The starting design is a 64-residue minibinder that lays two helices against the 16S ribosomal RNA (adenine(1518)-N(6)/adenine(1519)-N(6))-dimethyltransferase of Salinispira pacifica. All structures and changes in binding described here come from computation, not experiment.

Target sequence: MDCLPPVEGREVWEIGPGIGALSRELLDRSARVTMFEIDRGFIALLKELFKADIHNGSLRIVEGDASKTLFSQPERPGMIIGNLPYNVGSGIISRLLTSGFHDLPMVFTLQKEVVERICANPGTPRYGSFSVLAQYAMECRNAGNISPGSFYPAPEVSSAILRMTPEKTSCGARELAILDAVLRTLFHNRRKTLANNIKKMGEGRRIKPANGTSPGQPPPP

Starting binder sequence: MTKEERERRLKKLRKLFQPFLEILIENIKEESGNPEEVEEIVKVFKERGKALIKFLEDLLEAED

Backbone model:
């Protein structure tokens, strides 16, 4: 909490609020909060717990998949925070960067492995296309690892706190989208070359992973 | 953006992008058994990386 920028009077988007403990503290600091939540049980609980705040307009709940709902809002926030869903967290970050949200402070809890990729030093094993995109767009910092028992409900894997701070001299969203497209093209060509080598062997043998190779994911984040 | 700010952005891009290309090249070398094929593929990857940097430089200059 003490590591967040001042929130008074700001619109804060919170992804994955759970039971709303952080949301309550934000509201106590005079922030306006928009929650993004997909779980119908949590939504029902949050509507009850925050009934007065919804009524007075200081809080609203956007129901649905954050990978979609974040990008259909007519307004933009002053800050984005929250617990990213592990299955789509890297995709959400990639889209935030290429959609012009890189001028806002962001604080996320997500899989430790993803935070390590985003923050990886150049030339180290975890450094890859997502590292290039994120670090070019924003100042990225691992603010600490979190054991699975530190949250309710507890996540099944290790988490870490990612801080993304706007750069002093911001690049444009178009530039980032072009960079992202080129990074994806370079990754695709490598995969095609590897697939061709497998075809020449004629056996469909296992492929030995190498630096920069992503395990079975959608296009690189 | 001033010329000095643009130059800092381009320097940052090169600093981040060049090591990424080197990782891709190293992976290709490790996974291939044909040295002549590797040299050709590495040449293509280096040329594409140079083209990207050149394109981004031109894009930033056009924003003047």
């Amino acid at each position: 909490m003490d590591c967040l920028p001042p929130v008074e009077g700001r619109e804060v988007w919170e992804i994955g609020p759970g039971i709303g403990a952080l949301s309550r503290e934000l509201l106590d600091r005079s922030a306006r909060v928009t929650m993004f939540e997909i779980d119908r049980g949590f939504i029902a609980l949050l509507k009850e717990l925050f009934k007065a705040d919804i009524h007075n307009g200081s809080l609203r709940i956007v129901e649905g998949d954050a990978s979609k709902t974040l990008f259909s809002q007519p307004e933009r926030p002053g800050m984005i925070i929250g617990n990213l869903p592990y299955n789509v967290g890297s995709g959400i970050i990639s889209r935030l960067l290429t959609s012009g949200f890189h001028d806002l402070p962001m604080v996320f809890t997500l899989q430790k492995e993803v935070v390590e990729r985003i923050c990886a030093n150049p030339g180290t094993p975890r450094y890859g296309s997502f590292s290039v995109l994120a670090q070019y767009a924003m100042e990225c910092r691992n603010a600490g690892n979190i054991s699975p028992g530190s949250f309710y409900p507890a996540p099944e894997v290790s988490s870490a706190i990612l801080r993304m701070t706007p750069e002093k001299t911001s690049c444009g969203a178009r530039e980032l989208a072009i960079l992202d497209a080129v990074l994806r093209t370079l990754f695709h060509n490598r995969r095609k070359t590897l697939a061709n080598n497998i075809k020449k062997m004629g056996e469909g043998r296992r492929i030995k992973p190498a630096n920069g190779t992503s395990p079975g994911q959608p296009p690189p984040p | 953006m001033t010329k000095e700010e643009r130059e800092r952005r381009l320097k940052k891009l090169r600093k981040l992008f060049q090591p990424f290309l080197e990782i891709l090249i190293e992976n290709i070398k490790e996974e291939s058994g044909n040295p002549e094929e590797v040299e050709e593929i590495v040449k293509v990857f280096k040329e594409r990386g140079k083209a990207l940097i050149k394109f981004l430089e031109d894009l930033l200059e056009a924003e003047d």

Below, residues numbered up to 64 are the binder's, and those above 100 are the target's. On the binder's first helix, Arg9 and Lys12 make polar contacts around Tyr136, while Leu13, Leu16, Phe17 and Phe20 cover a largely nonpolar surface that includes Val132, Tyr136, Leu179 and Leu183. Farther along, Glu31 forms a salt bridge with Arg190. The second helix sets Leu52, Phe55 and Leu59 against Val182 and Ile178. Each round mutates the best design so far, called the parent, and is compared with it.

Round 1 changes Lys12 to Arg and Phe20 to Ile, and the result is predicted to bind more weakly. Arg12 keeps the salt bridge to Glu167 but loses lysine's hydrogen bond to the Gln135 backbone. Ile20 gives up Ser129 and Leu183 while reaching Phe187. The binder also shifts, costing Arg9 its backbone hydrogen bonds to the target. Either mutation could be responsible.

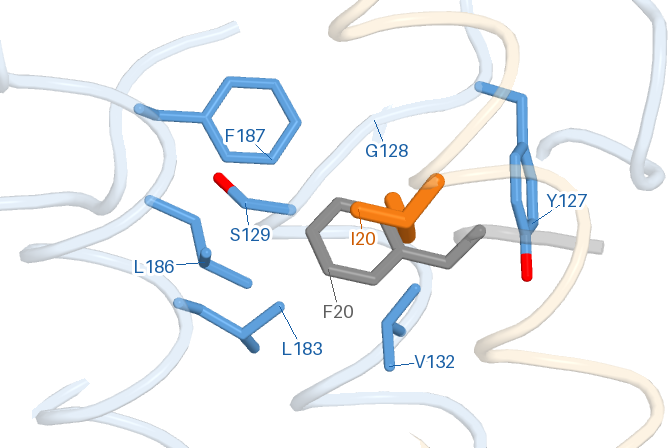
Phe20 to Ile near the target's Gly128, Val132 and Phe187, with the old side chain gray, the new one orange and target residues blue. Dashes in these pictures mark polar contacts in a single prediction; the discussion ignores those that don't recur across predictions.

In round 2, Leu13 to Asp gives a far lower predicted affinity. Leucine rests against Tyr136 and Leu179, whereas the aspartate variant has no reliable placement on the target. Burying a carboxylate there would strip away its water without offering a compensating charge, which probably explains the loss.

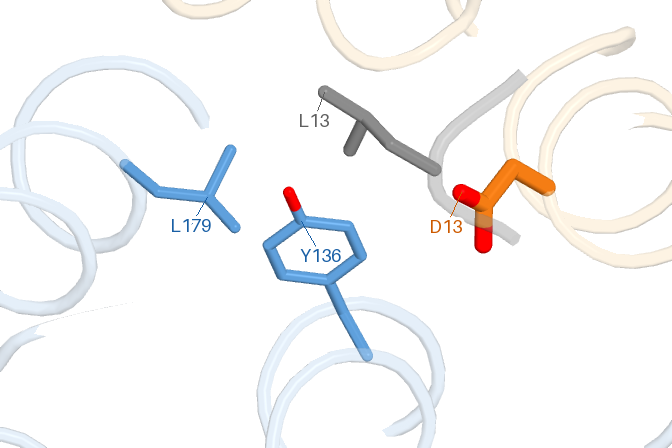
Leu13 to Asp beside the target's Tyr136 and Leu179.

Round 3 pairs Phe20 to Thr with Ile23 to His, and is expected to yield a much weaker binder. In the parent, Phe20 spans Gly128, Ser129, Val132 and Leu183, and Ile23 leans on Tyr127. The new complex is too uncertain to read, but both replacements are more polar and threonine is much smaller, so lost hydrophobic burial is a plausible cause.

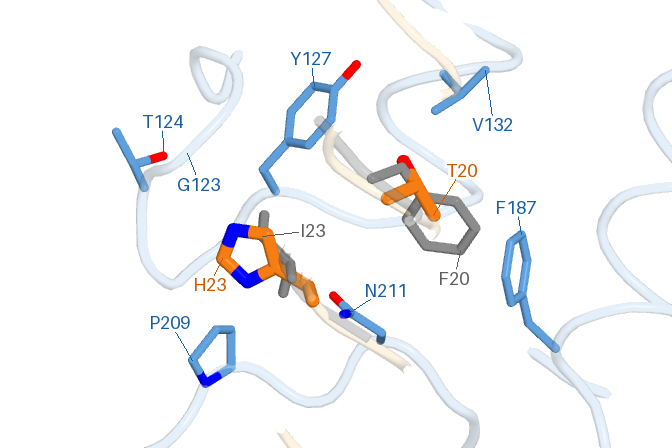
Phe20 to Thr and Ile23 to His, with the target's Tyr127, Val132 and Phe187.

Phe17 to Tyr, in round 4, ranks lower. The ring leaves Leu183 and Leu186 for Phe187, and new contacts made by Phe20, Ile23 and Leu24 do not compensate. The only added group is a hydroxyl, which suggests that this nonpolar spot accommodates it poorly.

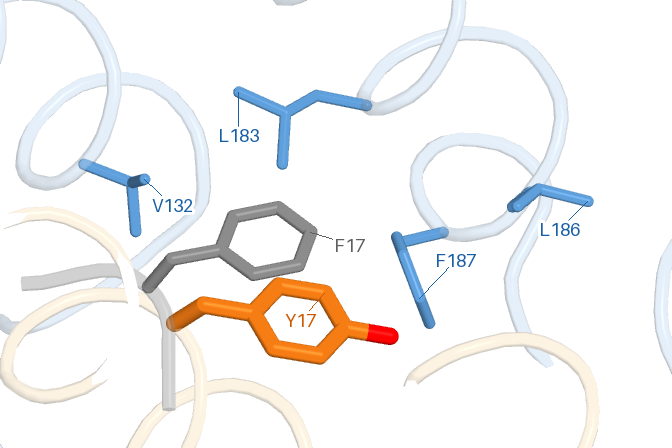
Phe17 to Tyr among the target's Leu183, Leu186 and Phe187.

Round 5 introduces Asn34 to Asp and Val44 to Asp, together predicted to stabilize the complex. Neither position, in the binder's loop and second helix respectively, touches the target consistently before or after. Phe20 and Leu24 do gain contact with Phe187, but they also did so in round 4, so the contacts leave the improvement unexplained. Both aspartates pass into the new parent.

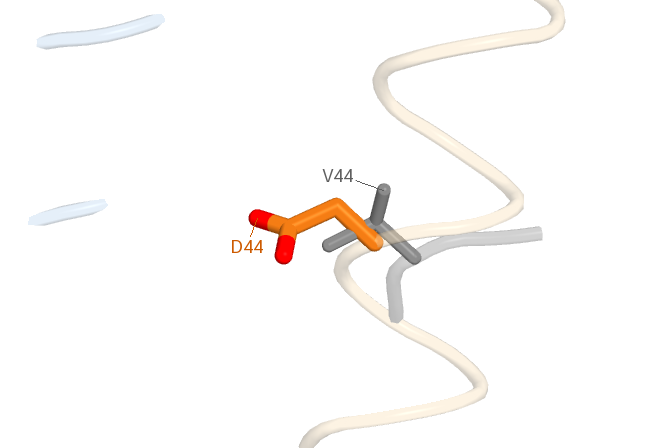
Val44 to Asp, with no target residue near enough to draw.

Round 6 mutates Phe20 to Asp, and predicted affinity is much lower. The parent's ring now reaches from Gly128 and Ser129 across Val132 to Leu183 and Phe187; with aspartate, no convincing binding arrangement emerges. This single mutation isolates position 20, where a short, charged side chain appears unable to replace a broad hydrophobic one.

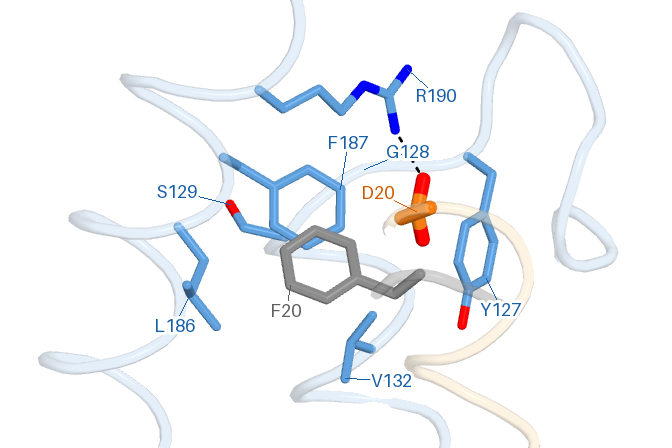
Phe20 to Asp near the target's Gly128, Ser129, Val132 and Phe187.

With Glu31 to Ala and Leu52 to Phe, round 7 ranks far lower. Glu31 has no persistent target contact in this parent, while Leu52 sits against Val182. The variant cannot be positioned with confidence. Crowding by the larger ring is a reasonable suspicion, although the alanine's effect cannot be separated out.

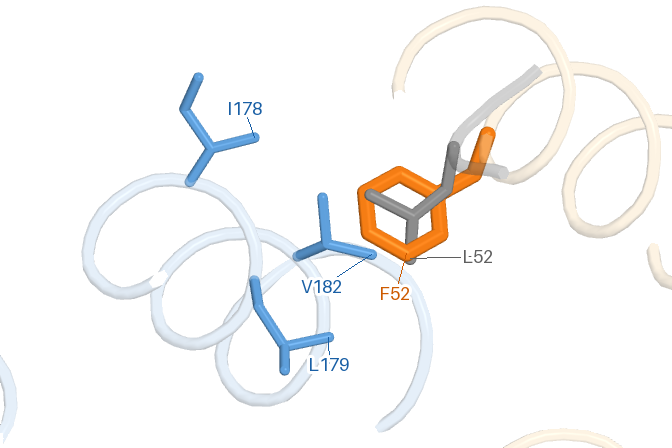
Leu52 to Phe beside the target's Ile178, Leu179 and Val182.

Round 8 combines Pro19 to Tyr and Phe20 to Leu, which are predicted to destabilize the complex severely. Pro19 normally meets Pro122, next to the patch that Phe20 covers, and the variant's docking is uncertain. Leucine is hydrophobic but may fill the patch less well, and exchanging proline for a bulky tyrosine could alter both the helix and its fit.

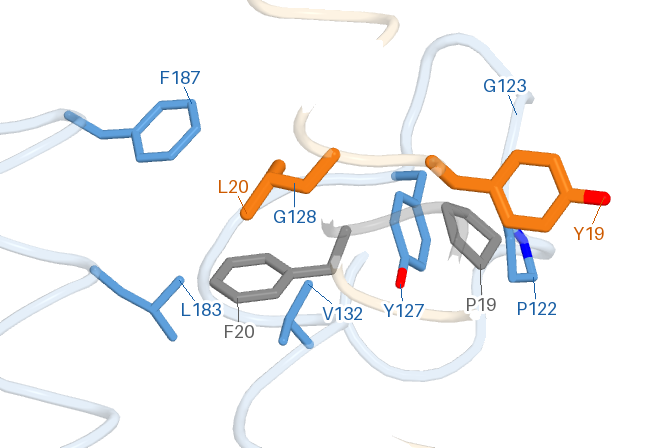
Pro19 to Tyr and Phe20 to Leu, with the target's Pro122, Tyr127, Val132 and Phe187.

Met1 to His and Leu16 to Tyr, in round 9, are expected to make a far weaker binder. Met1 only grazes Ser170. Leu16, however, nestles against Gln135 and Tyr136 while its backbone hydrogen-bonds to Tyr127. No trustworthy complex is obtained, perhaps because tyrosine is too large for that spot, though the histidine may contribute.

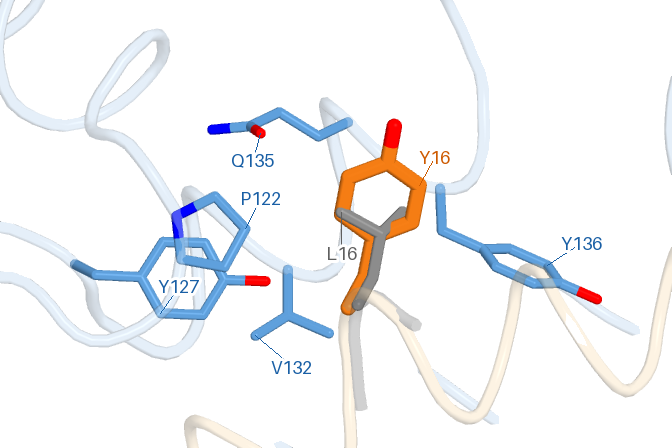
Leu16 to Tyr near the target's Tyr127, Gln135 and Tyr136.

Round 10 changes Arg9 to Tyr and Leu16 to Met, and the variant is predicted to bind much more weakly. In the parent, Arg9 hydrogen-bonds to the backbones of Tyr136 and Thr169, something a rigid tyrosine is unlikely to reproduce. Methionine may also match Leu16's site poorly. Without a dependable model of the complex, both explanations stay open.

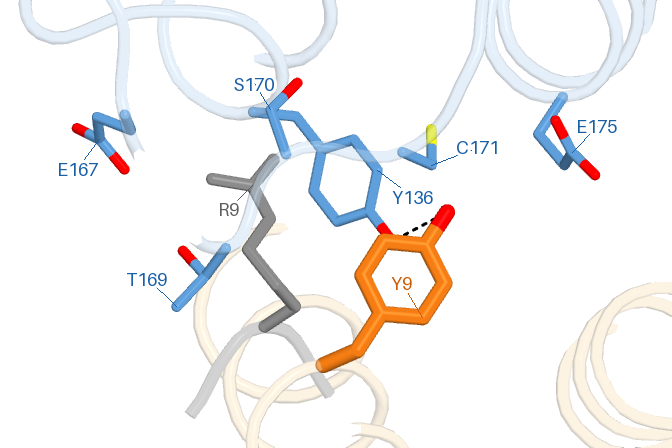
Arg9 to Tyr among the target's Tyr136, Thr169 and Cys171.

In round 11, Glu5 to Tyr and Arg48 to Leu leave predicted affinity essentially unchanged. Tyr5 retains contact with Thr169 and adds a hydrogen bond to the Ser170 backbone. Leu48 settles against Val182 and Leu186, where arginine only brushed the latter. But the binder shifts, and Phe20 and Leu24 lose Phe187, so gains and losses may cancel. The parent stays.

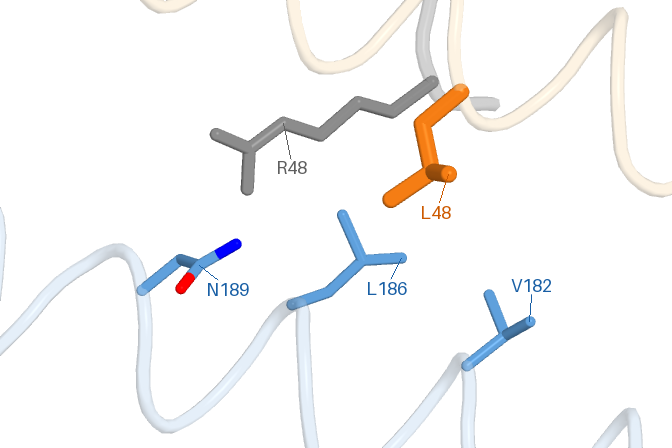
Arg48 to Leu beside the target's Val182 and Leu186.

Round 12 brings Glu26 to Arg and Ala51 to Ile, and the design is predicted to bind more tightly. Position 26 stays clear of the target, while Ile51 just reaches Leu194 and Ile198, where alanine had no lasting contact. Nearby, Arg48 gains a hydrogen bond to the Leu186 backbone and Leu52 meets Leu179. The second helix may be better seated, though neither mutation can take sole credit. Both are carried forward.

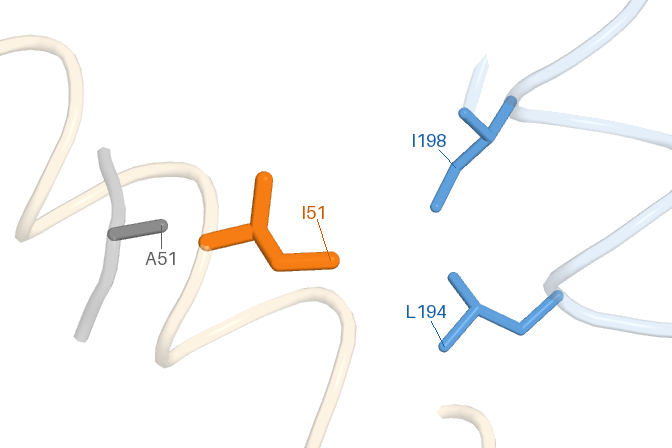
Ala51 to Ile with the target's Leu194 and Ile198.

Phe20 to Val and Phe55 to Met, in round 13, rank much lower. Val20 holds on to Val132 and Phe187 but loses Leu183 and the stretch from Tyr127 to Ser129. Met55 leaves Ile178 and only skims Met201. The binder moves as well, suggesting that the smaller or more flexible replacements cannot hold it as the rings did.

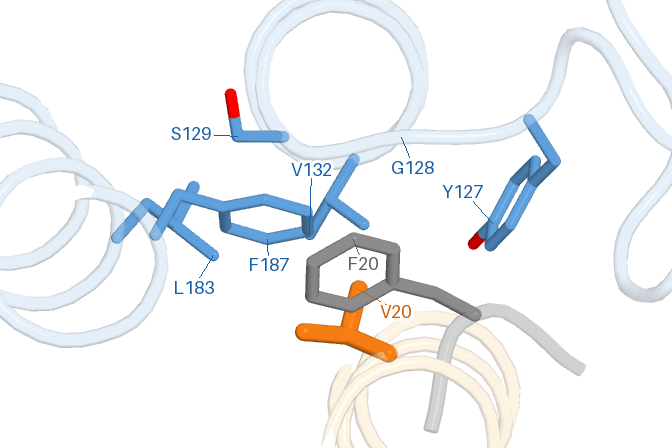
Phe20 to Val near the target's Tyr127, Ser129, Val132 and Phe187.

Round 14 makes Phe20 to His and Leu59 to Val, and is expected to give a weaker binder. Val59 preserves the contacts with Glu175 and Ile178. His20 still covers Tyr127 through Ser129 and Val132, even hydrogen-bonding to Ser129, but no longer reaches Leu183 or Phe187. The new bond may not repay the lost hydrophobic contact, although valine could share the blame.

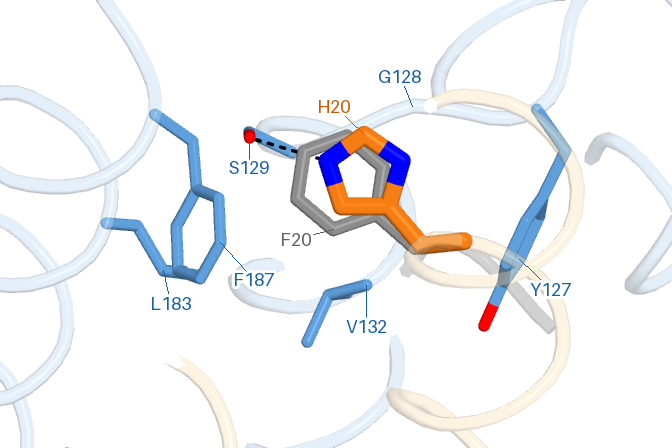
Phe20 to His with the target's Ser129, Val132, Leu183 and Phe187.

In round 15, Leu56 to Met raises predicted affinity. Both side chains touch Leu179, so the visible differences lie elsewhere. Ile51 gains Leu186, Leu52 gains Leu183 and Lys12 hydrogen-bonds to the Tyr136 backbone, while Arg9 loses its packing against Thr169 and Phe45 against Phe187. Flexible, unbranched methionine may let the helices settle more comfortably. Met56 joins the parent.

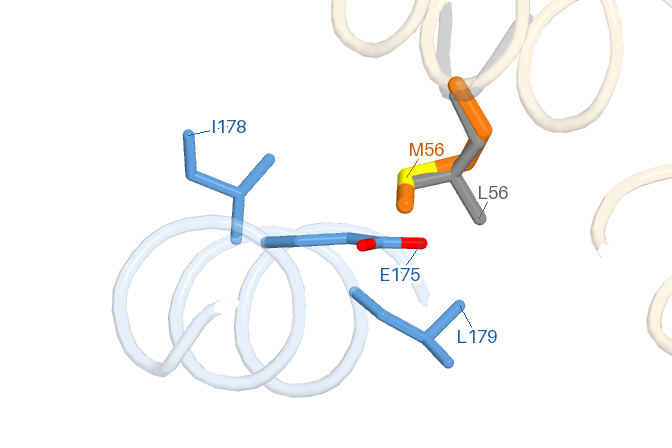
Leu56 to Met beside the target's Glu175, Ile178 and Leu179.

Round 16 changes Asn27 to Glu and Ile28 to Ala, and the pair is predicted to stabilize the complex. Neither original residue engages the target steadily, and nor does Ala28. Glu27, longer than asparagine and negatively charged, forms a salt bridge with Arg190, and Phe45 regains Phe187. The charge pair is the likeliest explanation, though it is not tested alone. Both mutations are kept.

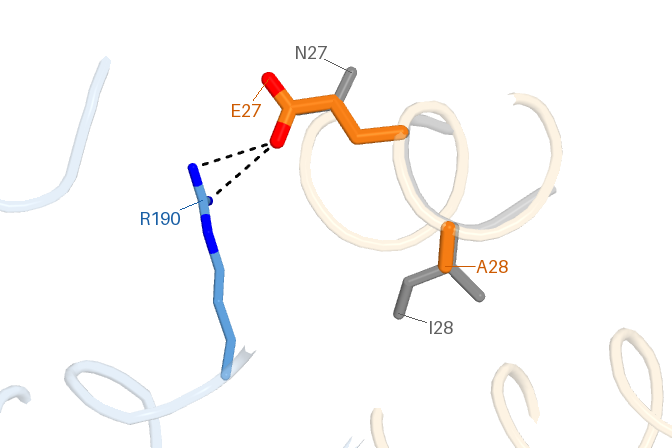
Asn27 to Glu and Ile28 to Ala, with the target's Arg190.

Round 17 combines Leu13 to Phe with Phe20 to His, and predicted affinity is far lower. Phe13 touches Tyr136 and Leu179 just as leucine does, while His20 again loses Phe187. The contacts of Pro19 with Tyr127, Leu24 with Arg190 and Ile51 with Leu186 also disappear. The drop is larger than in round 14, hinting that extra bulk at position 13 adds a cost, but the parents and accompanying mutations differ.

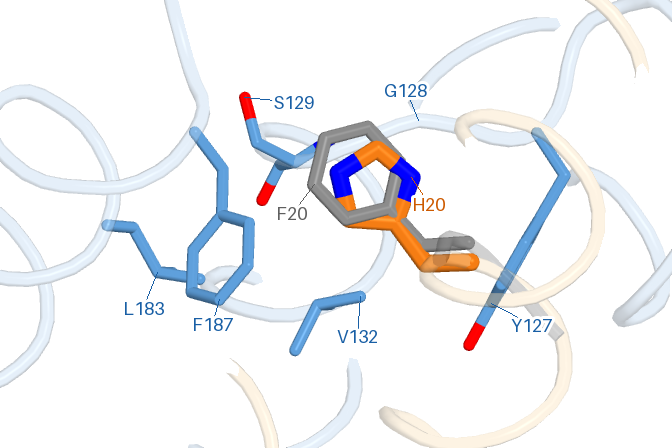
Phe20 to His near the target's Tyr127, Val132 and Phe187.

The best design overall comes from round 16. It carries Glu26 to Arg, Asn27 to Glu, Ile28 to Ala, Asn34 to Asp, Val44 to Asp, Ala51 to Ile and Leu56 to Met. It ranks far higher than the starting design, and its interface is predicted with confidence.

Final binder sequence: MTKEERERRLKKLRKLFQPFLEILIREAKEESGDPEEVEEIVKDFKERGKILIKFMEDLLEAED

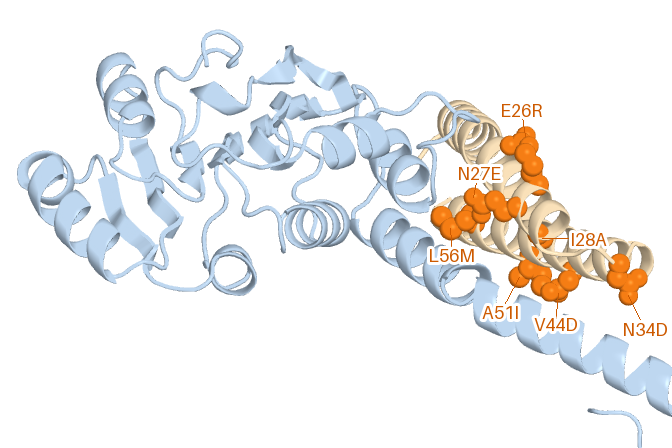
The whole final complex, with the target pale blue, the binder pale orange and side chains that differ from the start shown as orange spheres.

For this target, the predictions favor a hydrophobic binding face with polar partners at its edges. On the first helix, they favor Phe20 spanning the target's Tyr127 to Ser129, Val132 and Phe187; every variant replacing it ranks lower, though most carry a second mutation. They also favor Phe17 against Leu183 and Phe187, and leucines at 13 and 16 around Tyr136. On the second helix, nonpolar Ile51, Leu52, Phe55, Met56 and Leu59 line the target's surface from Ile178 to Leu186, with methionine the only improvement isolated on its own. At the edges, the favored design keeps Arg9 and places Lys12 by Glu167 and Glu27 by Arg190.

The predictions argue most clearly against an acidic residue at 13 or 20 and a hydroxyl on the ring at 17. More tentatively, they disfavor smaller side chains at 20 and aromatic rings in place of the leucines at 13, 16 and 52. The favorable mutations all leave the first helix's hydrophobic core intact and adjust what surrounds it.